User: What surface does this minibinder cover on FAD:protein FMN transferase from Gammaproteobacteria?

Target: MLKNLLLITVFISLTACEKTVQEYHHSSLHFGTLIDITLYDVSESQADEAFKQLDKDFSYMHSAWSPWESGSVGRTNNLLKTGATFSIGPGVLELIKKSAAIANNTEQLFNPAIGELINLWQIHKHDDPDIKPPENKLIEQLIKNNPRLDDIKIEGVKIQTDNPHVLLNFGAFAKGYAIDLEIEMLKNRGIKNAIINTGGDLKAIGSHGDRPWYIAIRHPRLDTWIAKIEASNDESVFTSGDYERFYQYQGKRYHHILDPRTGYPAQGVQSVTVLHTDSGLADAAATALFVAGPDKWQEIANNLHLKQVMLIDSKGVVHVTPAMKKRLKFNSQIDTTILTATDL

Starting binder: MDEDDYAVEFEDGTRFRIDEIEAEEEDGYTIYRVKMRLLDDPRRRRATFTYRVRGLDVTFEGVKSDDEELYKSLRKRKKEDLEDLIAGLLF

Backbone model:
């Protein structure tokens, strides 16, 4: 019947004209890694403006937080050495305060004040064929200085330290913190559905249409995933692994995650993955638990009130908290020993 | 410290050195007064930039300077450019 066909055609045309393409993707290089951003259920104008702001913010953060450049952290390091009292901007002040609270709850196994030790190891030169580990005597001298964020006195925007060996490096915290700042910026622009992926460390908000955001966790030794998770409720997944930056010397692997207790790369763990809604905490905690090792990680996780952790030890055995075990779907194509941690 | 150690720059290349930062807490915000000196200026002119800040939300509140020409020049700048000038301090 012509009349019914015309009504259907008009109704379909009006509905079709109001539908829009709803997914936008952006990739850019920041923090020495590829950052992938996906926005869902937004207009093209919203996406373009958000991507522009994200790139601008990440560029500022890179400059501001570099310990080696003339930005805010670099200048703070130069002035701390003098023992004088000086003023700092709100960004560096917030980095110090948030990191100090986390560091104190990890027994300083996460320690952003050990920049001198990090500089001694020269991990940024890991591709240099002539690289070798530092002499043990130099390492021993540095760890005796025992620099901590608690060595910094804070009054308002003014800081001072009596320990000239404090050198700030926020590399174990900054990516997580940056992602939380940018997720807040996206929300303030009315964006409800997004995922930000920084080299395998992720935060997701909302959903991907009728389904959650899916996150795969890389296997530390195989070219595949070890587990998958469905992210919801502003969740983030952060992994610290011995495979991210390393070099080999005389048959030994020297990776970038230094143990402040020994001054050497931490031993006994291949990776740690933390699921949490606070990405700065998750980033720093993954480092702290990696450093804590297979015998101490549960104690440190408890001090941080973390419920959702996976640790893969040096033998490839997976240790999971009960809450994390309920969230993970393990790769059935891999024969993996999985132990449930009972003290969390 | 080198004269350029705390420099901030407008997009057109005009540079200031940050001499001092003062902060005052308000209801829900912090007021920052950033004392700056114009670089590459034989007269070493100064200005104080006032910002209202909460998290990453920054609002330029005003500028003052004893030099009337510098004051007028800064007052003609777009608000967004004045806020961008200190963006690195927010991070």
């Amino acid at each position: 019947m012509l009349k019914n066909l015309l009504l259907i055609t008009v109704f379909i045309s009006l509905t079709a004209c109001e539908k829009t393409v709803q997914e936008y993707h952006h990739s850019s290089l920041h923090f020495g890694t590829l950052i992938d951003i996906t926005l869902y259920d937004v207009s093209e104008s919203q996406a373009d403006e958000a991507f522009k702001q994200l790139d601008k913010d990440f560029s500022y953060m890179h400059s501001a937080w570099s310990p080696w450049e003339s930005g805010s952290v670099g200048r703070t390091n130069n002035l701390l050495k003098t023992g004088a009292t000086f003023s700092i901007g709100p960004g560096v002040l917030e980095l110090i305060k948030k990191s100090a609270a986390i560091a104190n709850n990890t027994e300083q196994l996460f320690n952003p004040a050990i920049g001198e030790l990090i500089n001694l190891w020269q991990i940024h030169k890991h591709d240099d064929p002539d690289i070798k580990p530092p002499e043990n005597k130099l390492i021993e001298q540095l760890i005796k200085n025992n620099p901590r964020l608690d060595d910094i006195k804070i009054e308002g925007v003014k800081i001072q330290t009596d320990n000239p060996h404090v050198l700030l490096n926020f590399g174990a915290f900054a990516k997580g913190y940056a992602i939380d700042l940018e997720i807040e910026m996206l929300k303030n622009r009315g964006i409800k559905n997004a995922i930000i992926n920084t080299g395998g460390d992720l935060k997701a908000i909302g959903s991907h249409g009728d389904r959650p955001w899916y996150i795969a966790i890389r296997h530390p030794r195989l070219d595949t995933w070890i587990a998958k998770i469905e992210a919801s409720n502003d969740e983030s997944v952060f992994t610290s692994g011995d495979y991210e930056r390393f070099y080999q010397y005389q048959g030994k692997r020297y990776h970038h995650i230094l143990d402040p207790r020994t001054g050497y790369p931490a031993q006994g763990v291949q990776s740690v993955t933390v699921l949490h809604t606070d990405s700065g905490l998750a980033d720093a905690a993954a480092t702290a638990l990696f450093v804590a090792g297979p015998d101490k990680w549960q104690e440190i996780a408890n001090n941080l009130h973390l419920k959702q952790v996976m640790l893969i030890d040096s033998k490839g055995v997976v240790h999971v908290t009960p809450a994390m075990k309920k969230r993970l779907k393990f790769n059935s194509q891999i024969d993996t020993t999985i132990l449930t941690a009972t003290d969390l | 410290m080198d004269e350029d150690d705390y420099a901030v720059e407008f997009e057109d290349g005009t540079r200031f050195r940050i001499d001092e930062i003062e902060a005052e807490e308000e209801d829900g915000y912090t007021i920052y007064r950033v004392k700056m000196r114009l670089l590459d200026d034989p007269r070493r002119r100064r200005a104080t930039f006032t910002y209202r800040v909460r998290g990453l939300d920054v609002t330029f509140e005003g500028v003052k300077s004893d030099d009337e020409e510098l004051y007028k020049s800064l007052r003609k700048r777009k608000k967004e450019d004045l806020e961008d000038l200190i963006a690195g301090l927010l991070f």

Advisor: It covers a patch of helices and loops, including target Y60, M61, W65, R75 and P90. All structures and outcomes here are computed predictions, not laboratory measurements. Each design mutates the template, meaning the best binder so far.

User: What do Y32L and F91H do?

Advisor: Binder Y32 rests on target P90, and binder F91 on target D57, Y60, M61, W65 and L181. Predicted affinity is lower. L32 keeps its contact, but H91 loses D57 and L181, perhaps being too polar for this largely hydrophobic site.

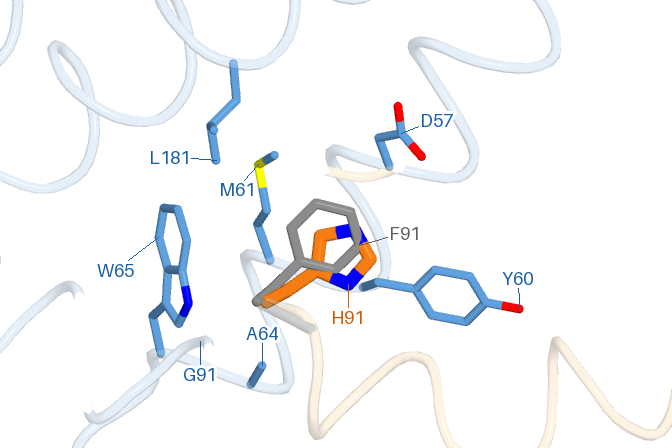
F91H near target Y60, M61 and W65, with the old side chain gray, the new one orange and target residues blue. Each close-up shows one of several predicted models, with close polar atoms joined by dashes; the discussion ignores those that don't recur across predictions.

User: And L89A with F91L?

Advisor: Binder L89 meets target G89 and G91, while F91 occupies that hydrophobic site. The design underperforms in silico. It cannot be placed reliably, possibly because both side chains shrink.

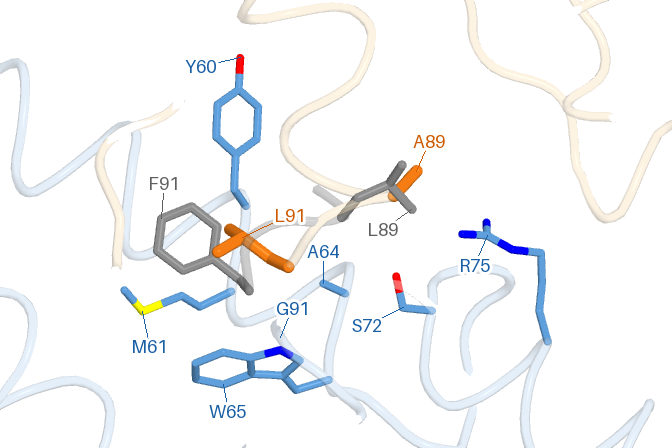
L89A and F91L near target Y60, W65 and G91.

User: What about R54K and L56T?

Advisor: Binder R54 has no stable contact, and L56 leans on target L181. The pair is expected to enhance affinity and enters the template. K54 still has no partner and T56 only grazes L181, so contacts don't explain the gain.

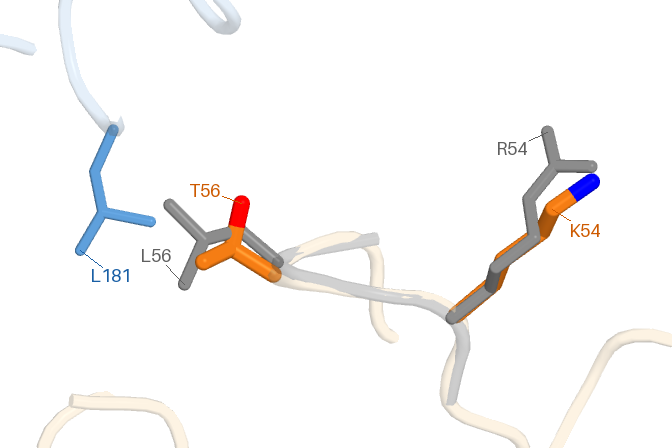
R54K and L56T with target L181.

User: How do L38N and T56F fare?

Advisor: Binder L38 makes no lasting contact, and T56 skims target L181. Predicted affinity is lower. N38 gains nothing, while F56 engages L181 more fully. Bulk may be unwelcome there, or asparagine may weaken the binder's strand.

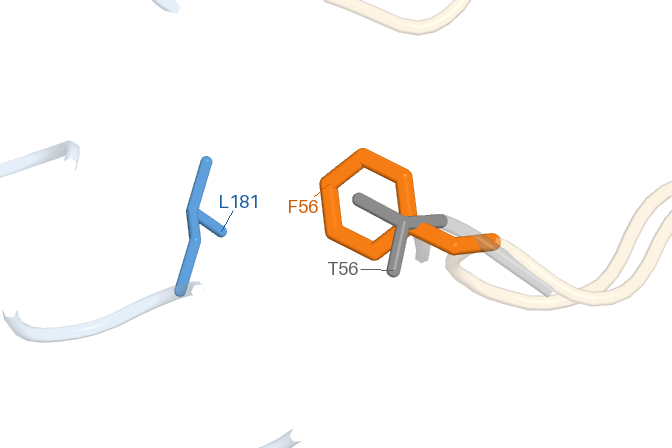
T56F beside target L181.

User: What happens with L90F and F91M?

Advisor: Binder L90 brushes target P90 and G91, and F91's backbone hydrogen-bonds to target W65. These mutations are expected to reduce affinity. F90 settles against P90, but M91 retains only target D57 and M61, suggesting the lost aromatic contacts matter.

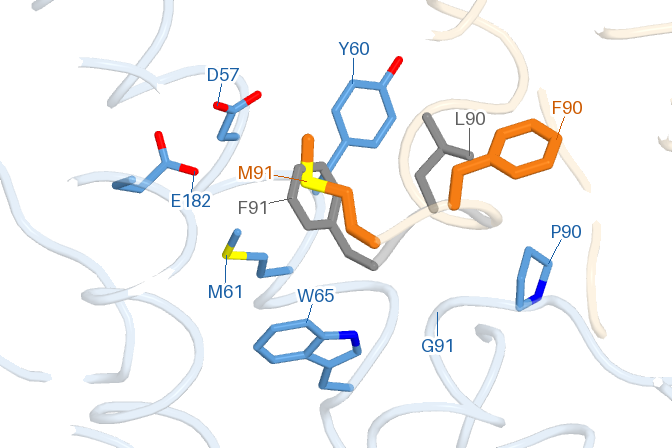
L90F and F91M near target M61, W65 and P90.

User: And Y6N with R46P?

Advisor: Binder Y6 lies against target G71, S72 and R75, while R46 has no steady partner. The design underperforms in silico. N6 keeps only R75, now with a hydrogen bond, and polar contacts appear elsewhere. Losing the ring, or putting proline in a strand, may outweigh them.

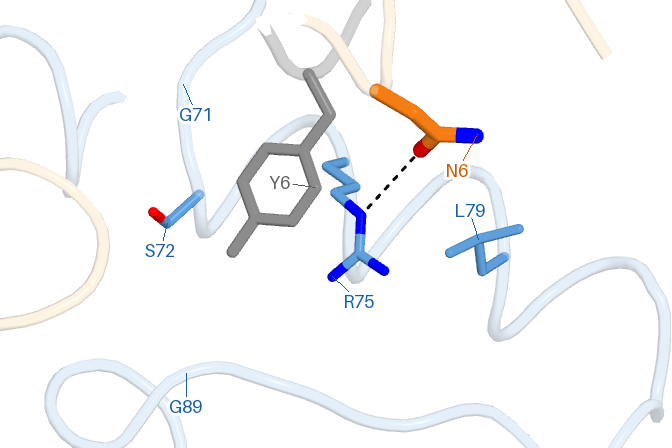
Y6N near target G71, S72 and R75.

User: What about D5N and L90S?

Advisor: Binder D5 lightly touches target S70 and N78, as L90 does target P90 and G91. Predicted affinity is much lower, and no dependable binding arrangement emerges. The charge at 5 or the hydrophobic side chain at 90 may matter more than those faint contacts suggest.

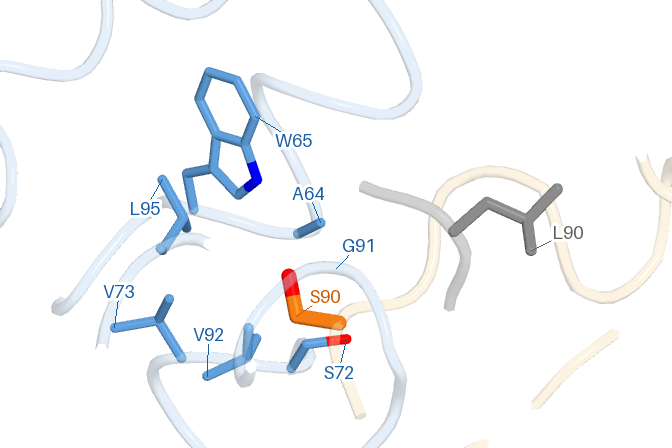
L90S overlaid on the template's pose, near target W65, G91 and V92.

User: What do L89W and F91M do?

Advisor: Binder L89 shares a backbone hydrogen bond with target G91, and F91 sits against target Y60 and W65. The design underperforms badly in silico. Its placement is uncertain, perhaps because tryptophan crowds the interface while the terminal ring is lost.

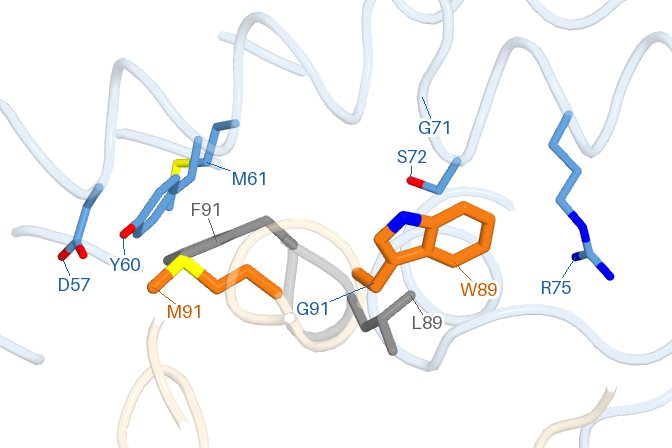
L89W and F91M near target Y60, R75 and G91.

User: How about G88V and L90M?

Advisor: Binder G88 grazes target Y60, A64 and S72, and L90 grazes target P90 and G91. Predicted affinity is higher, and both mutations join the template. V88 now presses against Y60 and A64, and M90 against P90. Better hydrophobic filling probably helps, though neither mutation is isolated.

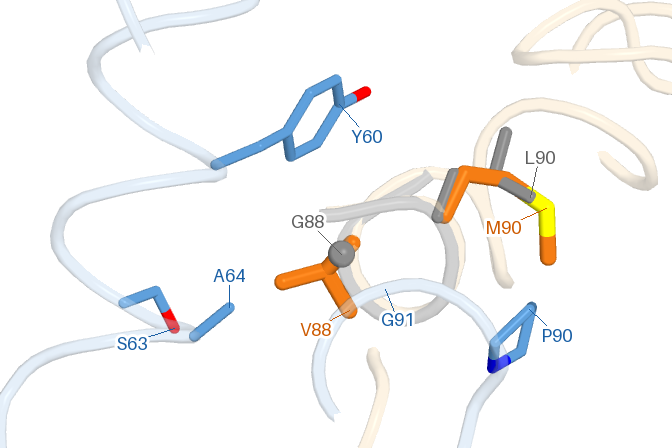
G88V and L90M near target Y60, A64 and P90.

User: And A87M with L89H?

Advisor: Binder A87 contacts target Y60, and L89 has its backbone bond to target G91. The design outperforms in silico and becomes the template. M87 stays on Y60, and H89 meets target G71 and R75. Binder Y6 trades target S72 for S70, G74 and N78, while F91 loses target L181. Broader coverage around R75 may explain the gain.

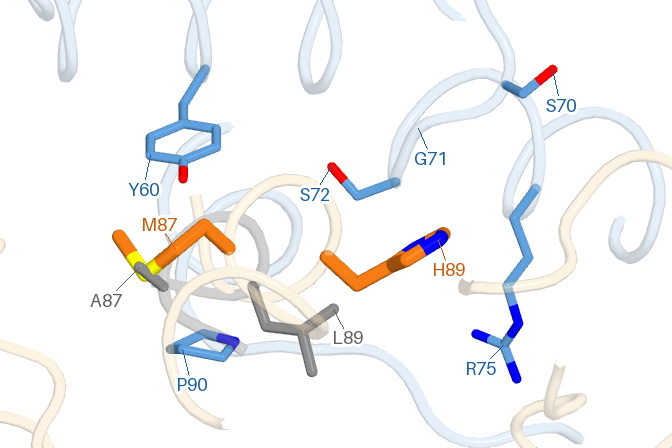
A87M and L89H near target Y60, G71 and R75.

User: What follows from V88E and H89L?

Advisor: Binder V88 contacts target Y60, S63, A64 and G71 and hydrogen-bonds through its backbone to S72. H89 lies against target G71 and R75. The pair is expected to reduce affinity. E88 hydrogen-bonds to S63 and A64 but loses the rest, L89 returns to target G89 and G91, and Y6 sheds its recent gains. The new bonds apparently don't repay the lost packing.

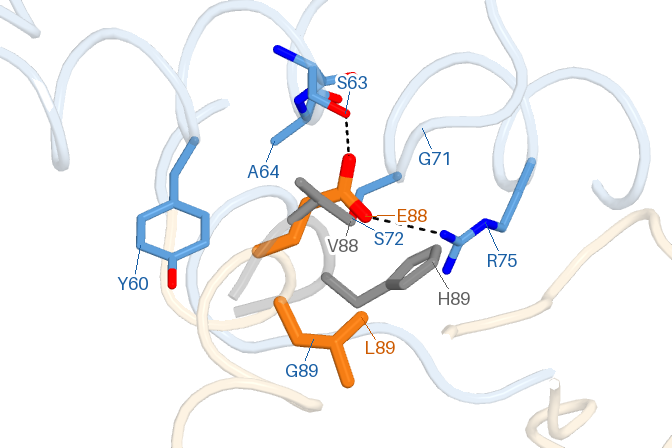
V88E and H89L near target S63, A64 and R75.

User: What about D5A and I18A?

Advisor: Binder D5's backbone hydrogen-bonds to target S70, and I18 rests on target R75. Predicted affinity is far lower, with no trustworthy placement. Trimming isoleucine may uncover the arginine or loosen the binder's sheet, though D5A could also contribute.

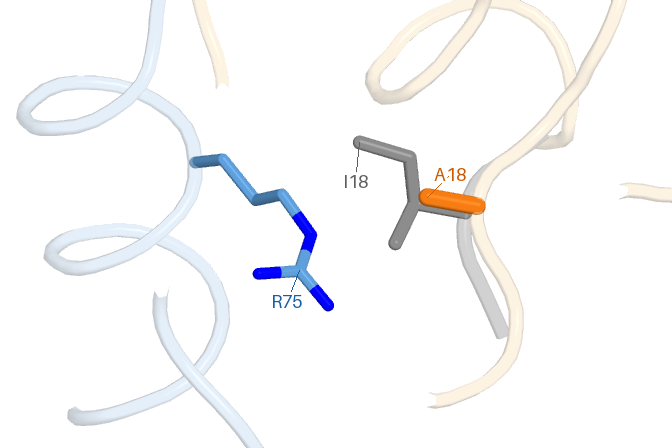
I18A beside target R75.

User: And E22V with H89N?

Advisor: Binder E22 skims target V157, and H89 contacts target G71 and R75. These mutations are expected to reduce affinity sharply. V22 has no steady partner, and N89 only brushes target S72, G89 and P90. Binder Y6 gains target L79 but loses S70 and G74, and V88 loses G71. Histidine may help organize this region.

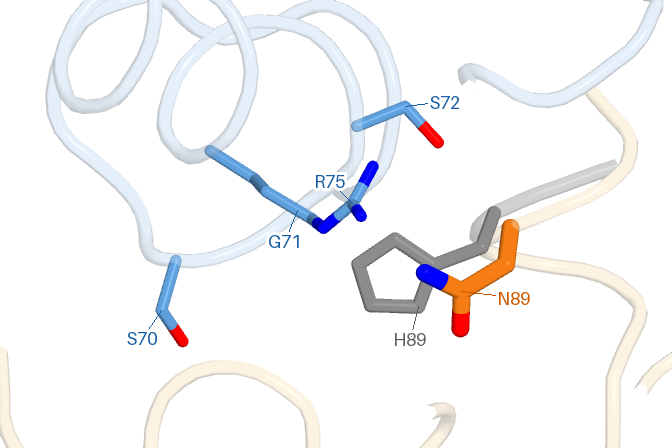
H89N near target G71, S72 and R75.

User: How do E20W and V88Y fare?

Advisor: Binder E20 lightly touches target S87 and K158, while V88 nestles among target Y60, S63, A64 and G71. The design underperforms in silico. W20 lies against target F86, S87 and K158, but Y88 loses A64 and G71, suggesting compact valine fits better.

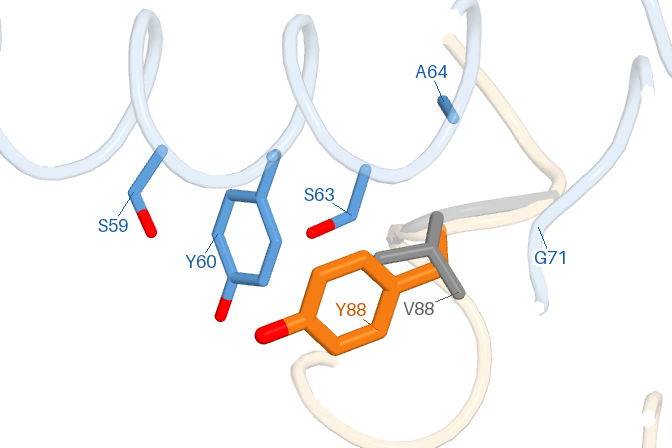
V88Y near target Y60, S63 and A64.

User: What do T56F and M87A do?

Advisor: Binder T56 now rests on target L181, and M87 on target Y60. Predicted affinity is much lower. F56 adds target W65 and A87 keeps Y60, but binder F91 loses target D57. The added ring may disturb F91, or alanine may cover Y60 less well.

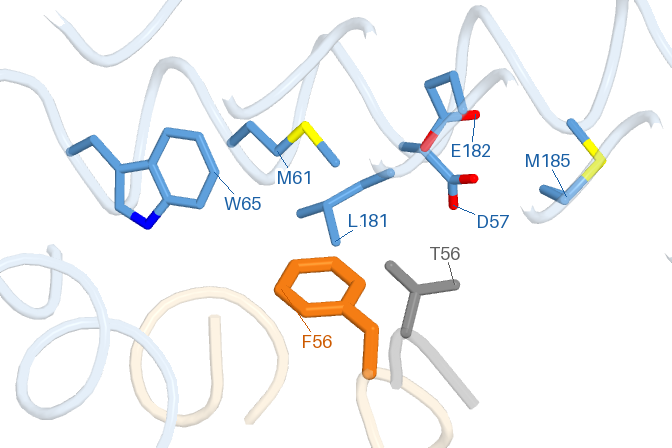
T56F near target D57, W65 and L181.

User: Which design is best overall?

Advisor: The one carrying R54K, L56T, A87M, G88V, L89H and L90M. Its predicted affinity is far higher than the starting binder's, and its interface is modelled with confidence.

Final binder: MDEDDYAVEFEDGTRFRIDEIEAEEEDGYTIYRVKMRLLDDPRRRRATFTYRVKGTDVTFEGVKSDDEELYKSLRKRKKEDLEDLIMVHMF

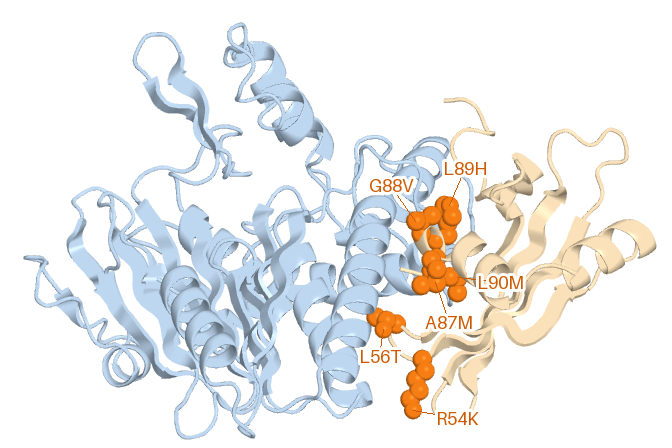
The final complex, with the target pale blue, the binder pale orange and mutated side chains as orange spheres.

User: What does this target want from a binder?

Advisor: The predictions favor a closely fitted C-terminal segment: aromatic F91 against target Y60, M61 and W65, compact hydrophobic V88 by target A64, H89 against target G71 and R75, and methionines at 87 and 90 on target Y60 and P90. Binder Y6 and I18 add aromatic and aliphatic cover for R75. Acidic binder E80 and D84 form salt bridges with target K56, though neither is varied.

Because mutations come in pairs, individual preferences are inferences. The predictions favor keeping the rings at binder positions 6, 89 and 91, and avoiding phenylalanine at 56, glutamate or tyrosine at 88, serine at 90 and alanine at 18.